The surface this binder covers is made of short helices and the loops between them: a patch of leucines and phenylalanines, bordered by lysines, glutamines and a polar, partly acidic loop. It belongs to our target, an HTH araC/xylS-type domain-containing protein from Flavobacteriales.

Here is the target: MSYNRKNYLARVIEIQNIVLEKKNEDLFLKNIYWEQIEPKYKISQRTFQSYLGINAKKQLKELNTKQNE

And here is our starting binder, a nanobody: QVQLVESGGRLVQTGGSLRLSCAASGDTFDILTMGWFRQAPGKEREFVAAINVLQNSTYYADSVAGRFTISRDNAKNTVALQMNSLKPEDTAIYYCAASLGLNLRTSVDYWGQGTQVTVSS

This is the structural model for those sequences.
């Protein structure tokens, strides 16, 4: 399976973890986006919101299971 | 400002199914959790189900687990509650709720007006 897919899923997880950390600091999601996400990852608000909904850990586990046949 | 509009409540027979829907409009970008509470006559409002934008994680009250399913339409800021195997005890006004936080049980920032579900024998 594609190396790029694993890197994509890892990036999605990284972004989700930033949101979890910053919500504990009581920041609004729009502030997290403009202060933490856009400057580092250069993704749109739409892409950011899309990434939040992906169950990336499950998809990565499934990908790794197929690789360990 | 966010507005929540519920739909789908009606009279159904015991054992039946019903699908409720809730649409969020307005400045919805900061909403992290949406879900449902219900209030039966003479009882306090109680949590039913929630879905979180992070990984679309779902949570259910013990009384509805296995019978109700919450889902979210990623494109529409809409959540739905599929209610199966309905019992008279499920009779209540069902309220859509939304939160800017990660846990709907600890905070609700916006409420809908409610939709009546009645389950008859």
């Amino acid at each position: 399976m594609s190396y790029n897919r694993k890197n994509y899923l890892a990036r999605v997880i990284e972004i989700q973890n930033i949101v979890l950390e910053k919500k504990n600091e009581d920041l609004f999601l729009k502030n997290i986006y403009w202060e933490q996400i856009e400057p580092k990852y250069k993704i749109s608000q739409r892409t950011f919101q899309s990434y939040l909904g992906i169950n990336a850990k499950k998809q990565l586990k499934e990908l790794n299971t197929k690789q360990n046949e | 400002q966010v507005q929540l509009v519920e739909s789908g409540g009606r009279l159904v027979q015991t054992g039946g199914s019903l699908r409720l829907s809730c649409a969020a409009s307005g400045d919805t970008f900061d909403i992290l959790t949406m879900g449902w509470f219900r209030q039966a006559p003479g009882k306090e409002r109680e949590f039913v189900a929630a879905i979180n934008v992070l990984q679309n994680s779902t949570y259910y009250a013990d009384s509805v687990a296995g019978r109700f399913t919450i889902s979210r339409d990623n494109a529409k800021n809409t959540v739905a509650l599929q209610m199966n195997s309905l019992k008279p005890e499920d009779t209540a006004i069902y309220y859509c709720a939304a939160s800017l936080g990660l846990n709907l049980r600890t905070s609700v920032d916006y409420w809908g007006q409610g939709t009546q579900v009645t389950v008859s024998s």

Every structure and binding effect you will meet is computed, not measured. Residues are numbered sequentially along each chain, without an antibody scheme.

At the start, the binder's CDR1 lays F29 against target L29, K30, Q45, F48 and Q49, while its D27 and D30 form salt bridges with target K30. CDR2 sits around target L52, and CDR3 reaches target K23 and F28. Each variant is made from the best design so far, which I call the baseline, and compared with it.

Once L54F and Q55G are introduced, the nanobody becomes a far weaker binder in the prediction. In the baseline's CDR2, L54 rests on target L20 and L52, and Q55 hydrogen-bonds to target Q16 and the L52 backbone. The variant has no reliable placement. A rigid ring may crowd those leucines, while glycine removes the amide and loosens the loop.

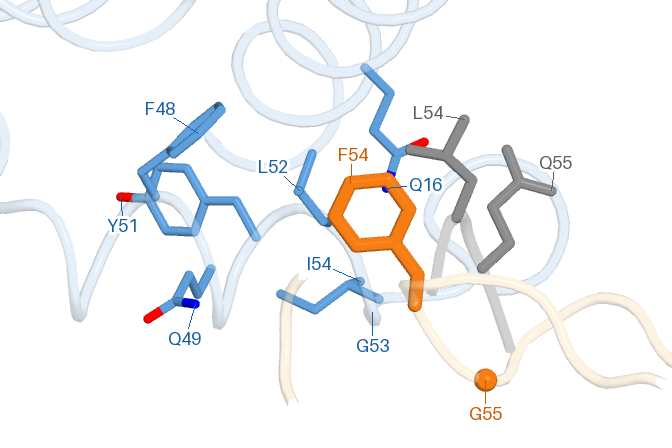
L54F and Q55G are overlaid on the baseline pose near target Q16 and L52, with old side chains gray, new ones orange and target residues blue. Only one of the repeated predictions is pictured each time, with dashes for its possible hydrogen bonds; the description keeps to bonds found in a majority of the models.

Introduced together, F29Y, D30W, Q55E and L102I are a large setback for predicted binding. Binder D30 normally hydrogen-bonds to the backbone of target L29 and K30, a job that suits a small carboxylate. Tryptophan probably cannot take over, though with several swaps and no trustworthy pose, we cannot single it out.

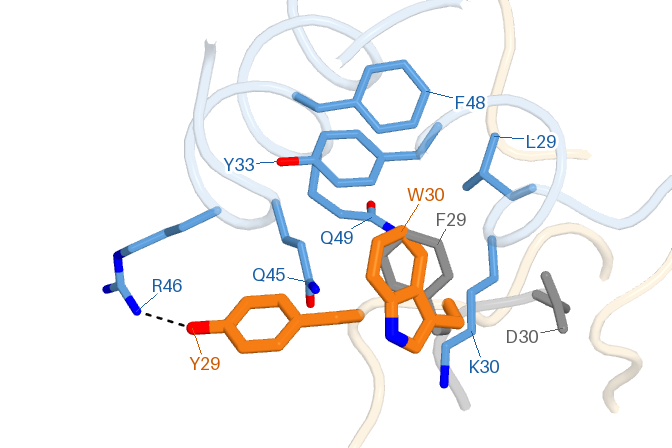
D30W and F29Y appear beside target L29, K30, Q45 and F48.

In this binder, F29Y, L32H, V53G and N56P sharply reduce computed binding. Binder L32 had packed against target K23 and L29, and N56 had hydrogen-bonded to the backbone of target G53. Where the variant sits is uncertain. Histidine is more polar than leucine, and proline cannot donate a hydrogen bond, so both may contribute.

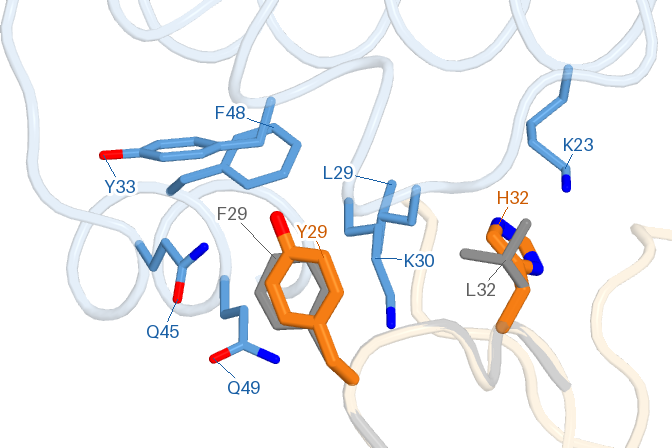
F29Y and L32H are laid onto the baseline pose by target K23, L29 and F48.

Looking at F29I with D30S, the predicted verdict is strongly unfavorable. No dependable complex emerges. Isoleucine lacks the flat face that binder F29 offers to target F48 and its neighbors, and serine lacks the charge that paired with target K30, so adjacent footholds may be weakened together.

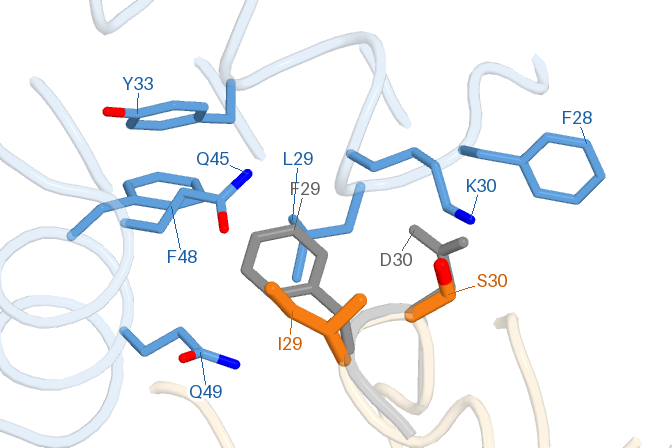
F29I and D30S are superimposed on the baseline pose near target F28, K30 and F48.

With L32S, V53M, L54T and Q55T, binding is expected to fall far below the baseline. Both binder leucines had rested on target leucines, L32 on L29 and L54 on L20 and L52. Small polar replacements would plausibly cover that greasy surface poorly, but the new pose is too uncertain to check.

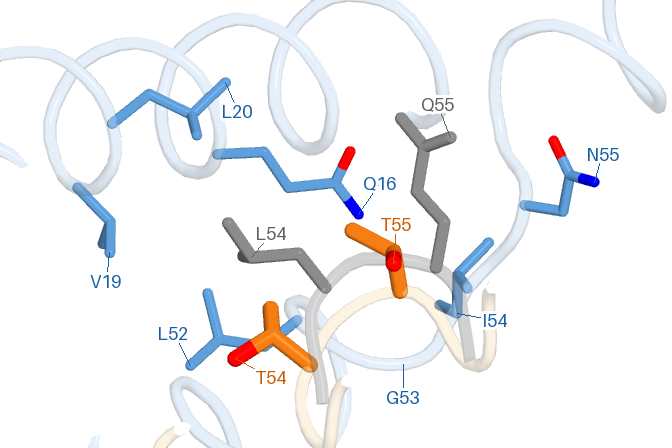
Q55T and L54T are overlaid on the baseline pose beside target Q16, L20 and L52.

Predicted affinity after L100I, N103D, T106Y and S107R is improved. In CDR3, the new R107 forms a salt bridge with target D26, where serine had no lasting contact. Binder I100 keeps leucine's packing on target F28 and its backbone hydrogen bond to K23, and binder L102 now settles against that lysine. Binder D103 and Y106 have no consistent partner here. The long, positive arginine is a plausible source of the gain, though it is not tested alone. All four swaps enter the baseline.

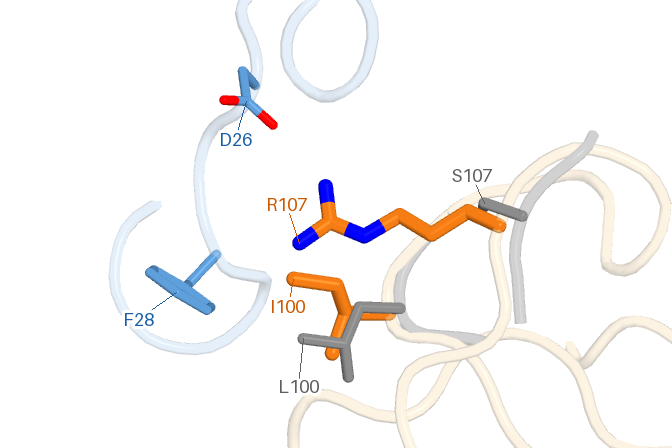
L100I and S107R are shown with target D26 and F28.

Once F29L and L102K are introduced, the modelled binder becomes much weaker. Binder F29 had been nestled among target residues including Y33 and F48, a space leucine may fill less well. Binder L102 had leaned on target K23, where another lysine could bring repulsion. Without a credible pose, both remain inferences.

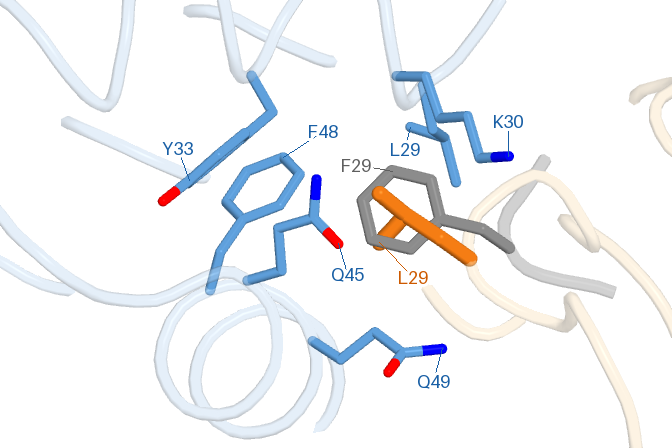
F29L is drawn among target L29, K30, Y33 and F48.

Introduced into the baseline, D30S, V53L, I100N and L102I are a major setback for computed binding. The variant finds no convincing position. Serine may fail to hold the target backbone as binder D30 did, and asparagine is probably a poorer partner than isoleucine for the ring of target F28.

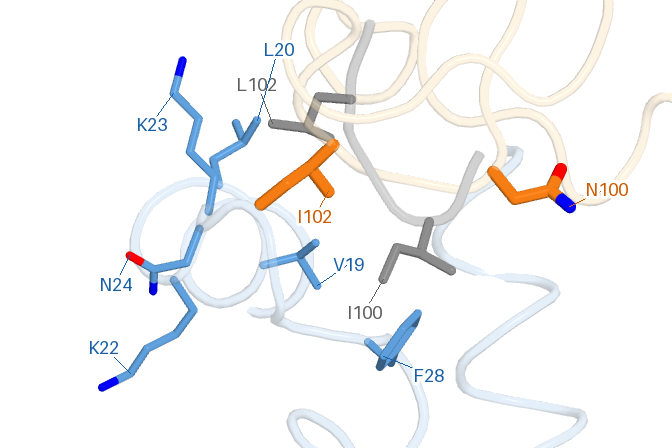
L102I and I100N appear with target L20, K23 and F28.

In this binder, D30Y and L54Q greatly reduce predicted binding. One swap puts a bulky ring where aspartate met the backbone of target L29 and K30; the other puts an amide where leucine met target leucines. Either mismatch could explain why no clear binding arrangement appears.

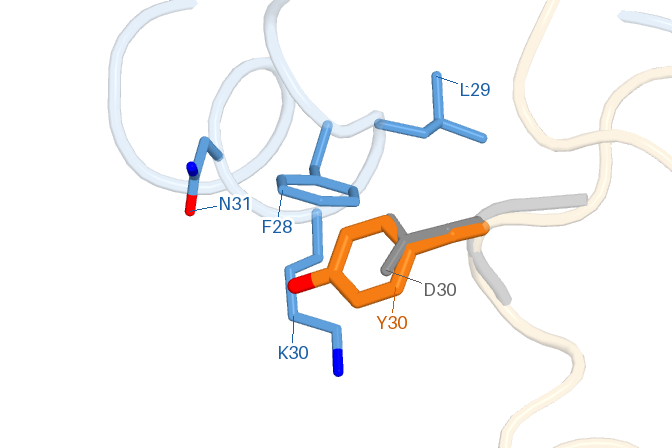
D30Y is laid onto the baseline pose near target F28, L29 and K30.

For Q55E, N56G, Y106T and R107S, the computed verdict is unfavorable. Binder E55 keeps the backbone hydrogen bond with target L52, which needs no particular side chain, but loses the bond to target Q16. Serine at binder position 107 gives up the salt bridge to target D26. Binder N56 and Y106 had little or no contact to lose, so those polar links are the likelier cause.

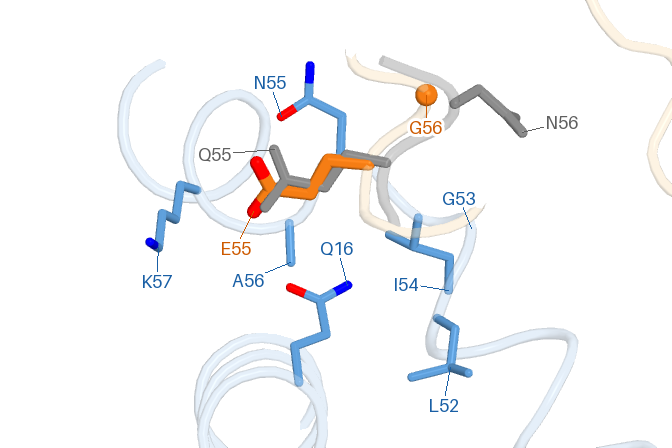
Q55E and N56G are shown beside target Q16, L52, G53 and N55.

With Q55G, N56R, G101R and D103N, binding is expected to drop steeply relative to the baseline. Glycine removes the binder side chain that reached target Q16. The other positions had little or no contact, but these swaps add bulk and net positive charge, perhaps awkward near target lysines. The pose is too doubtful to say more.

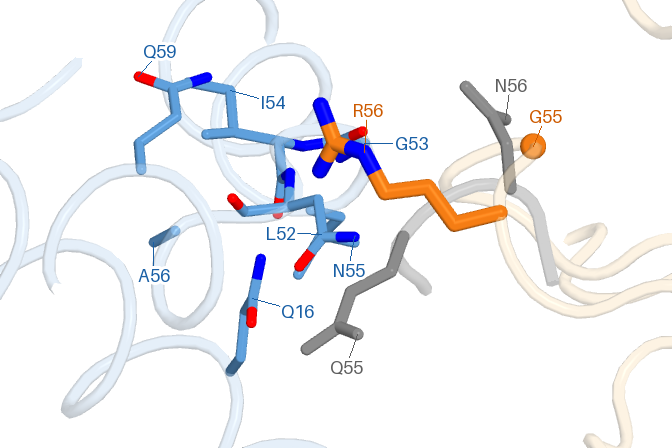
Q55G and N56R are superimposed on the baseline pose by target Q16, G53 and N55.

Modelled affinity after N52T and G101D is greatly improved. Where glycine had no stable contact, binder D101 packs against target K23 and hydrogen-bonds to both the backbone and side chain of target N24. A short carboxylate suits a loop offering donors beside a positive charge.

Elsewhere, binder L54 gains packing on target Q16, L102 on target L20, and D103 on target K23, while binder L32 and I100 lose their links to K23. Binder T52, like the asparagine before it, stays off the target. The contacts point to D101, though T52 could help indirectly. Both swaps are carried forward.

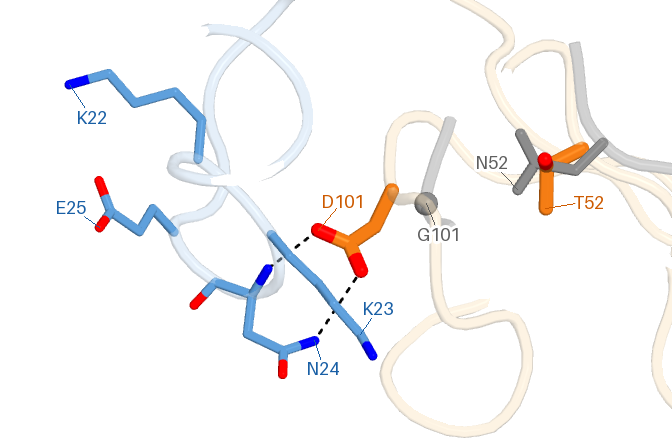
G101D and N52T are shown with target K22, K23, N24 and E25.

Once F29L, Q55Y, D101Q and D103Y are introduced, we have a far weaker predicted binder. All three binder loops change at contact points: the ring against target F48, the amide at target Q16, and the aspartates by target K23. No reliable pose remains to tell us which loss matters most.

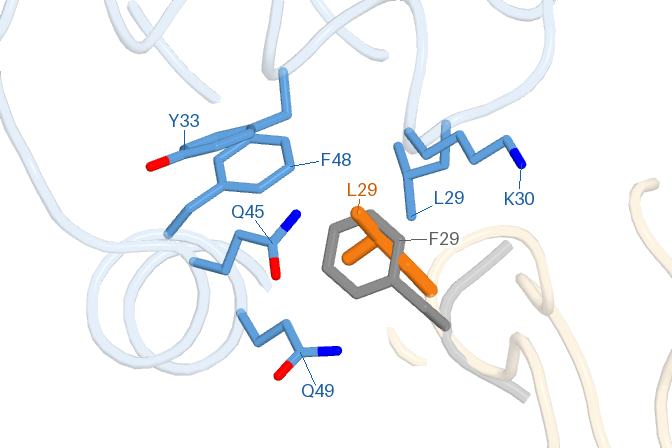
F29L appears among target L29, Q45, F48 and Q49.

Introduced as a pair, D101S and Y106G are a severe setback for modelled binding. In the current baseline, binder Y106 has found partners, packing against target N24 and D26 and hydrogen-bonding to D26 and the N24 backbone. Neither G106 nor S101 keeps a steady hold, and binder V53, L102 and D103 lose packing too. Gripping this target loop may therefore steady the wider interface.

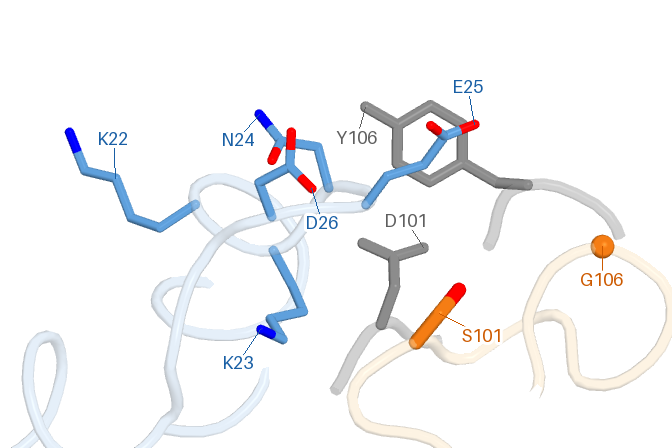
D101S and Y106G are drawn beside target K23, N24 and D26.

In this binder, F29Y, Q55E, I100Q and L102N cut predicted binding heavily. Binder I100 had covered target F28, and L102 had lain against target L20 and K23. Amides probably suit those surfaces less well, and tyrosine's hydroxyl may not fit where binder F29 sat. The variant's placement is unresolved.

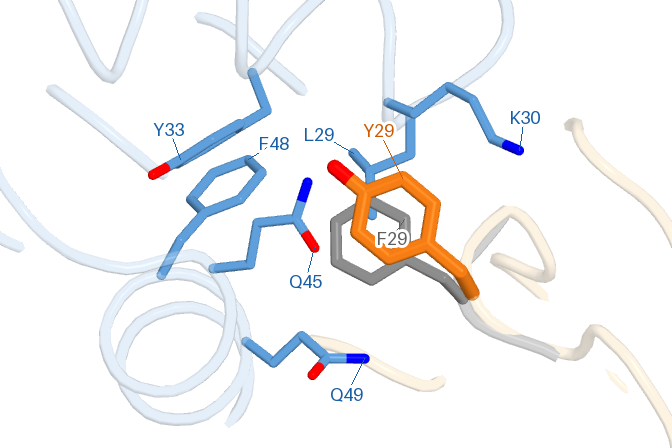
F29Y is overlaid on the baseline pose among target L29, Y33, Q45 and F48.

Looking at D30F with D101N, the computed verdict is strongly unfavorable. Both binder aspartates had hydrogen-bonded to target backbone beside a lysine, D30 by K30 and D101 by K23. Phenylalanine's side chain cannot make those bonds, and asparagine keeps the shape without the charge. Either may account for the lack of a settled pose.

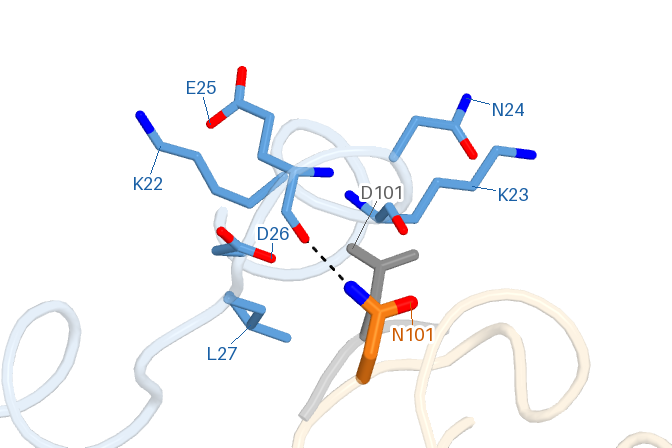
D101N is shown near target K23, N24, E25 and D26.

With L32V and R107Y, binding is expected to fall far short of the baseline. The shorter valine only grazes target K23 and L29, and tyrosine loses the salt bridge to target D26. Binder D101 now lies close to D26, negative against negative, suggesting that arginine also balanced charge here. Binder V53 and L54 come off target L52, and L54 leaves target Q16. New packing of L54 on target V19 and a restored backbone bond from binder I100 to target K23 apparently do not compensate.

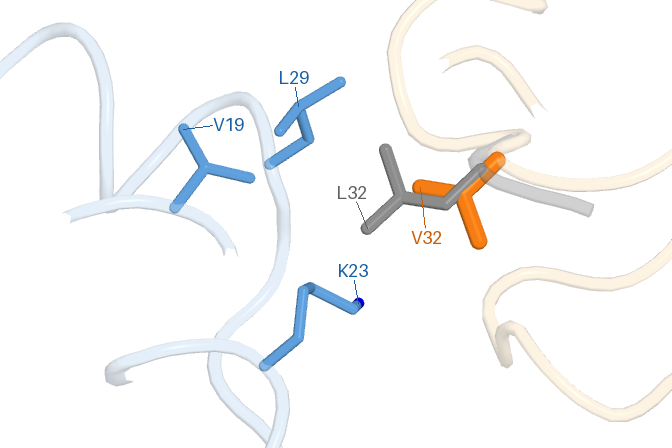
L32V appears with target V19, K23 and L29.

Introduced into this binder, F29I and D30N are a large setback for predicted binding. These swaps look mild, yet they leave no well-defined complex. A branched side chain may not reproduce the ring's fit against target Q45, F48 and Q49, and a neutral amide may hold the backbone at target K30 less firmly.

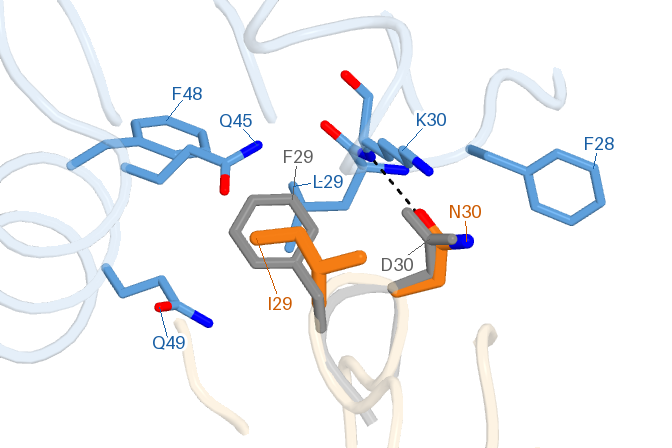
F29I and D30N are drawn by target F28, L29, K30 and F48.

Once F29Q, D101N, L102A and Y106D are introduced, the binder is predicted to become much weaker. The swaps remove the ring against target F48, the charge by target K23 and the leucine on target L20, and put an acid where tyrosine met target D26. Lost packing and repulsion are both plausible, though no dependable pose confirms either.

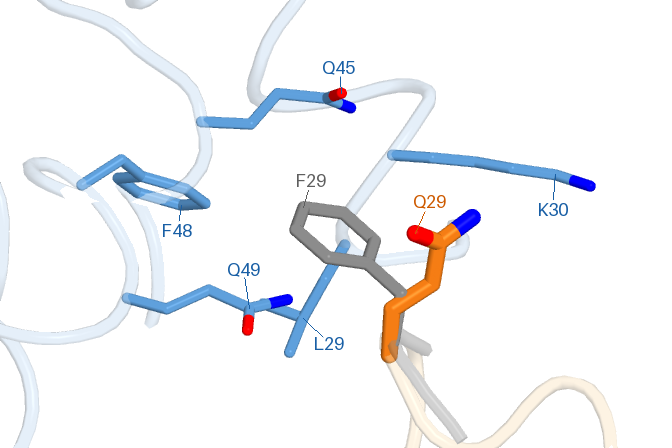
F29Q is shown among target L29, K30, Q45, F48 and Q49.

The best design overall carries N52T, L100I, G101D, N103D, T106Y and S107R. It is predicted to bind far better than the start, with a confidently modelled interface.

Here is its sequence: QVQLVESGGRLVQTGGSLRLSCAASGDTFDILTMGWFRQAPGKEREFVAAITVLQNSTYYADSVAGRFTISRDNAKNTVALQMNSLKPEDTAIYYCAASIDLDLRYRVDYWGQGTQVTVSS

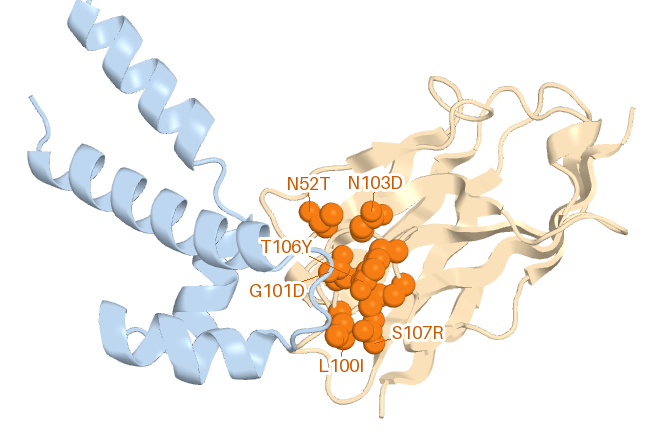
The whole final complex has the target in pale blue, the binder in pale orange and the side chains that differ from the start as orange spheres.

So what does this target want? In CDR1, the predictions favor phenylalanine at 29 against the target helices, leucine at 32 on target L29, and aspartates at 27 and 30 beside target K30. In CDR2, they favor aliphatic side chains at 53 and 54 over the target's leucines, and glutamine at 55 for target Q16.

In CDR3, they favor hydrophobic residues at 100 and 102, aspartates at 101 and 103 around target K23, and tyrosine at 106 with arginine at 107 toward target D26.

They argue against replacing binder F29 or D30, putting polar groups on the hydrophobic contacts, and leaving an acid near target D26 with no positive partner. Because every variant combines swaps, these preferences are inferred from groups of changes. Taken together, the predictions favor keeping the hydrophobic packing intact while matching the target loop from K23 to D26 with hydrogen bonds and complementary charges.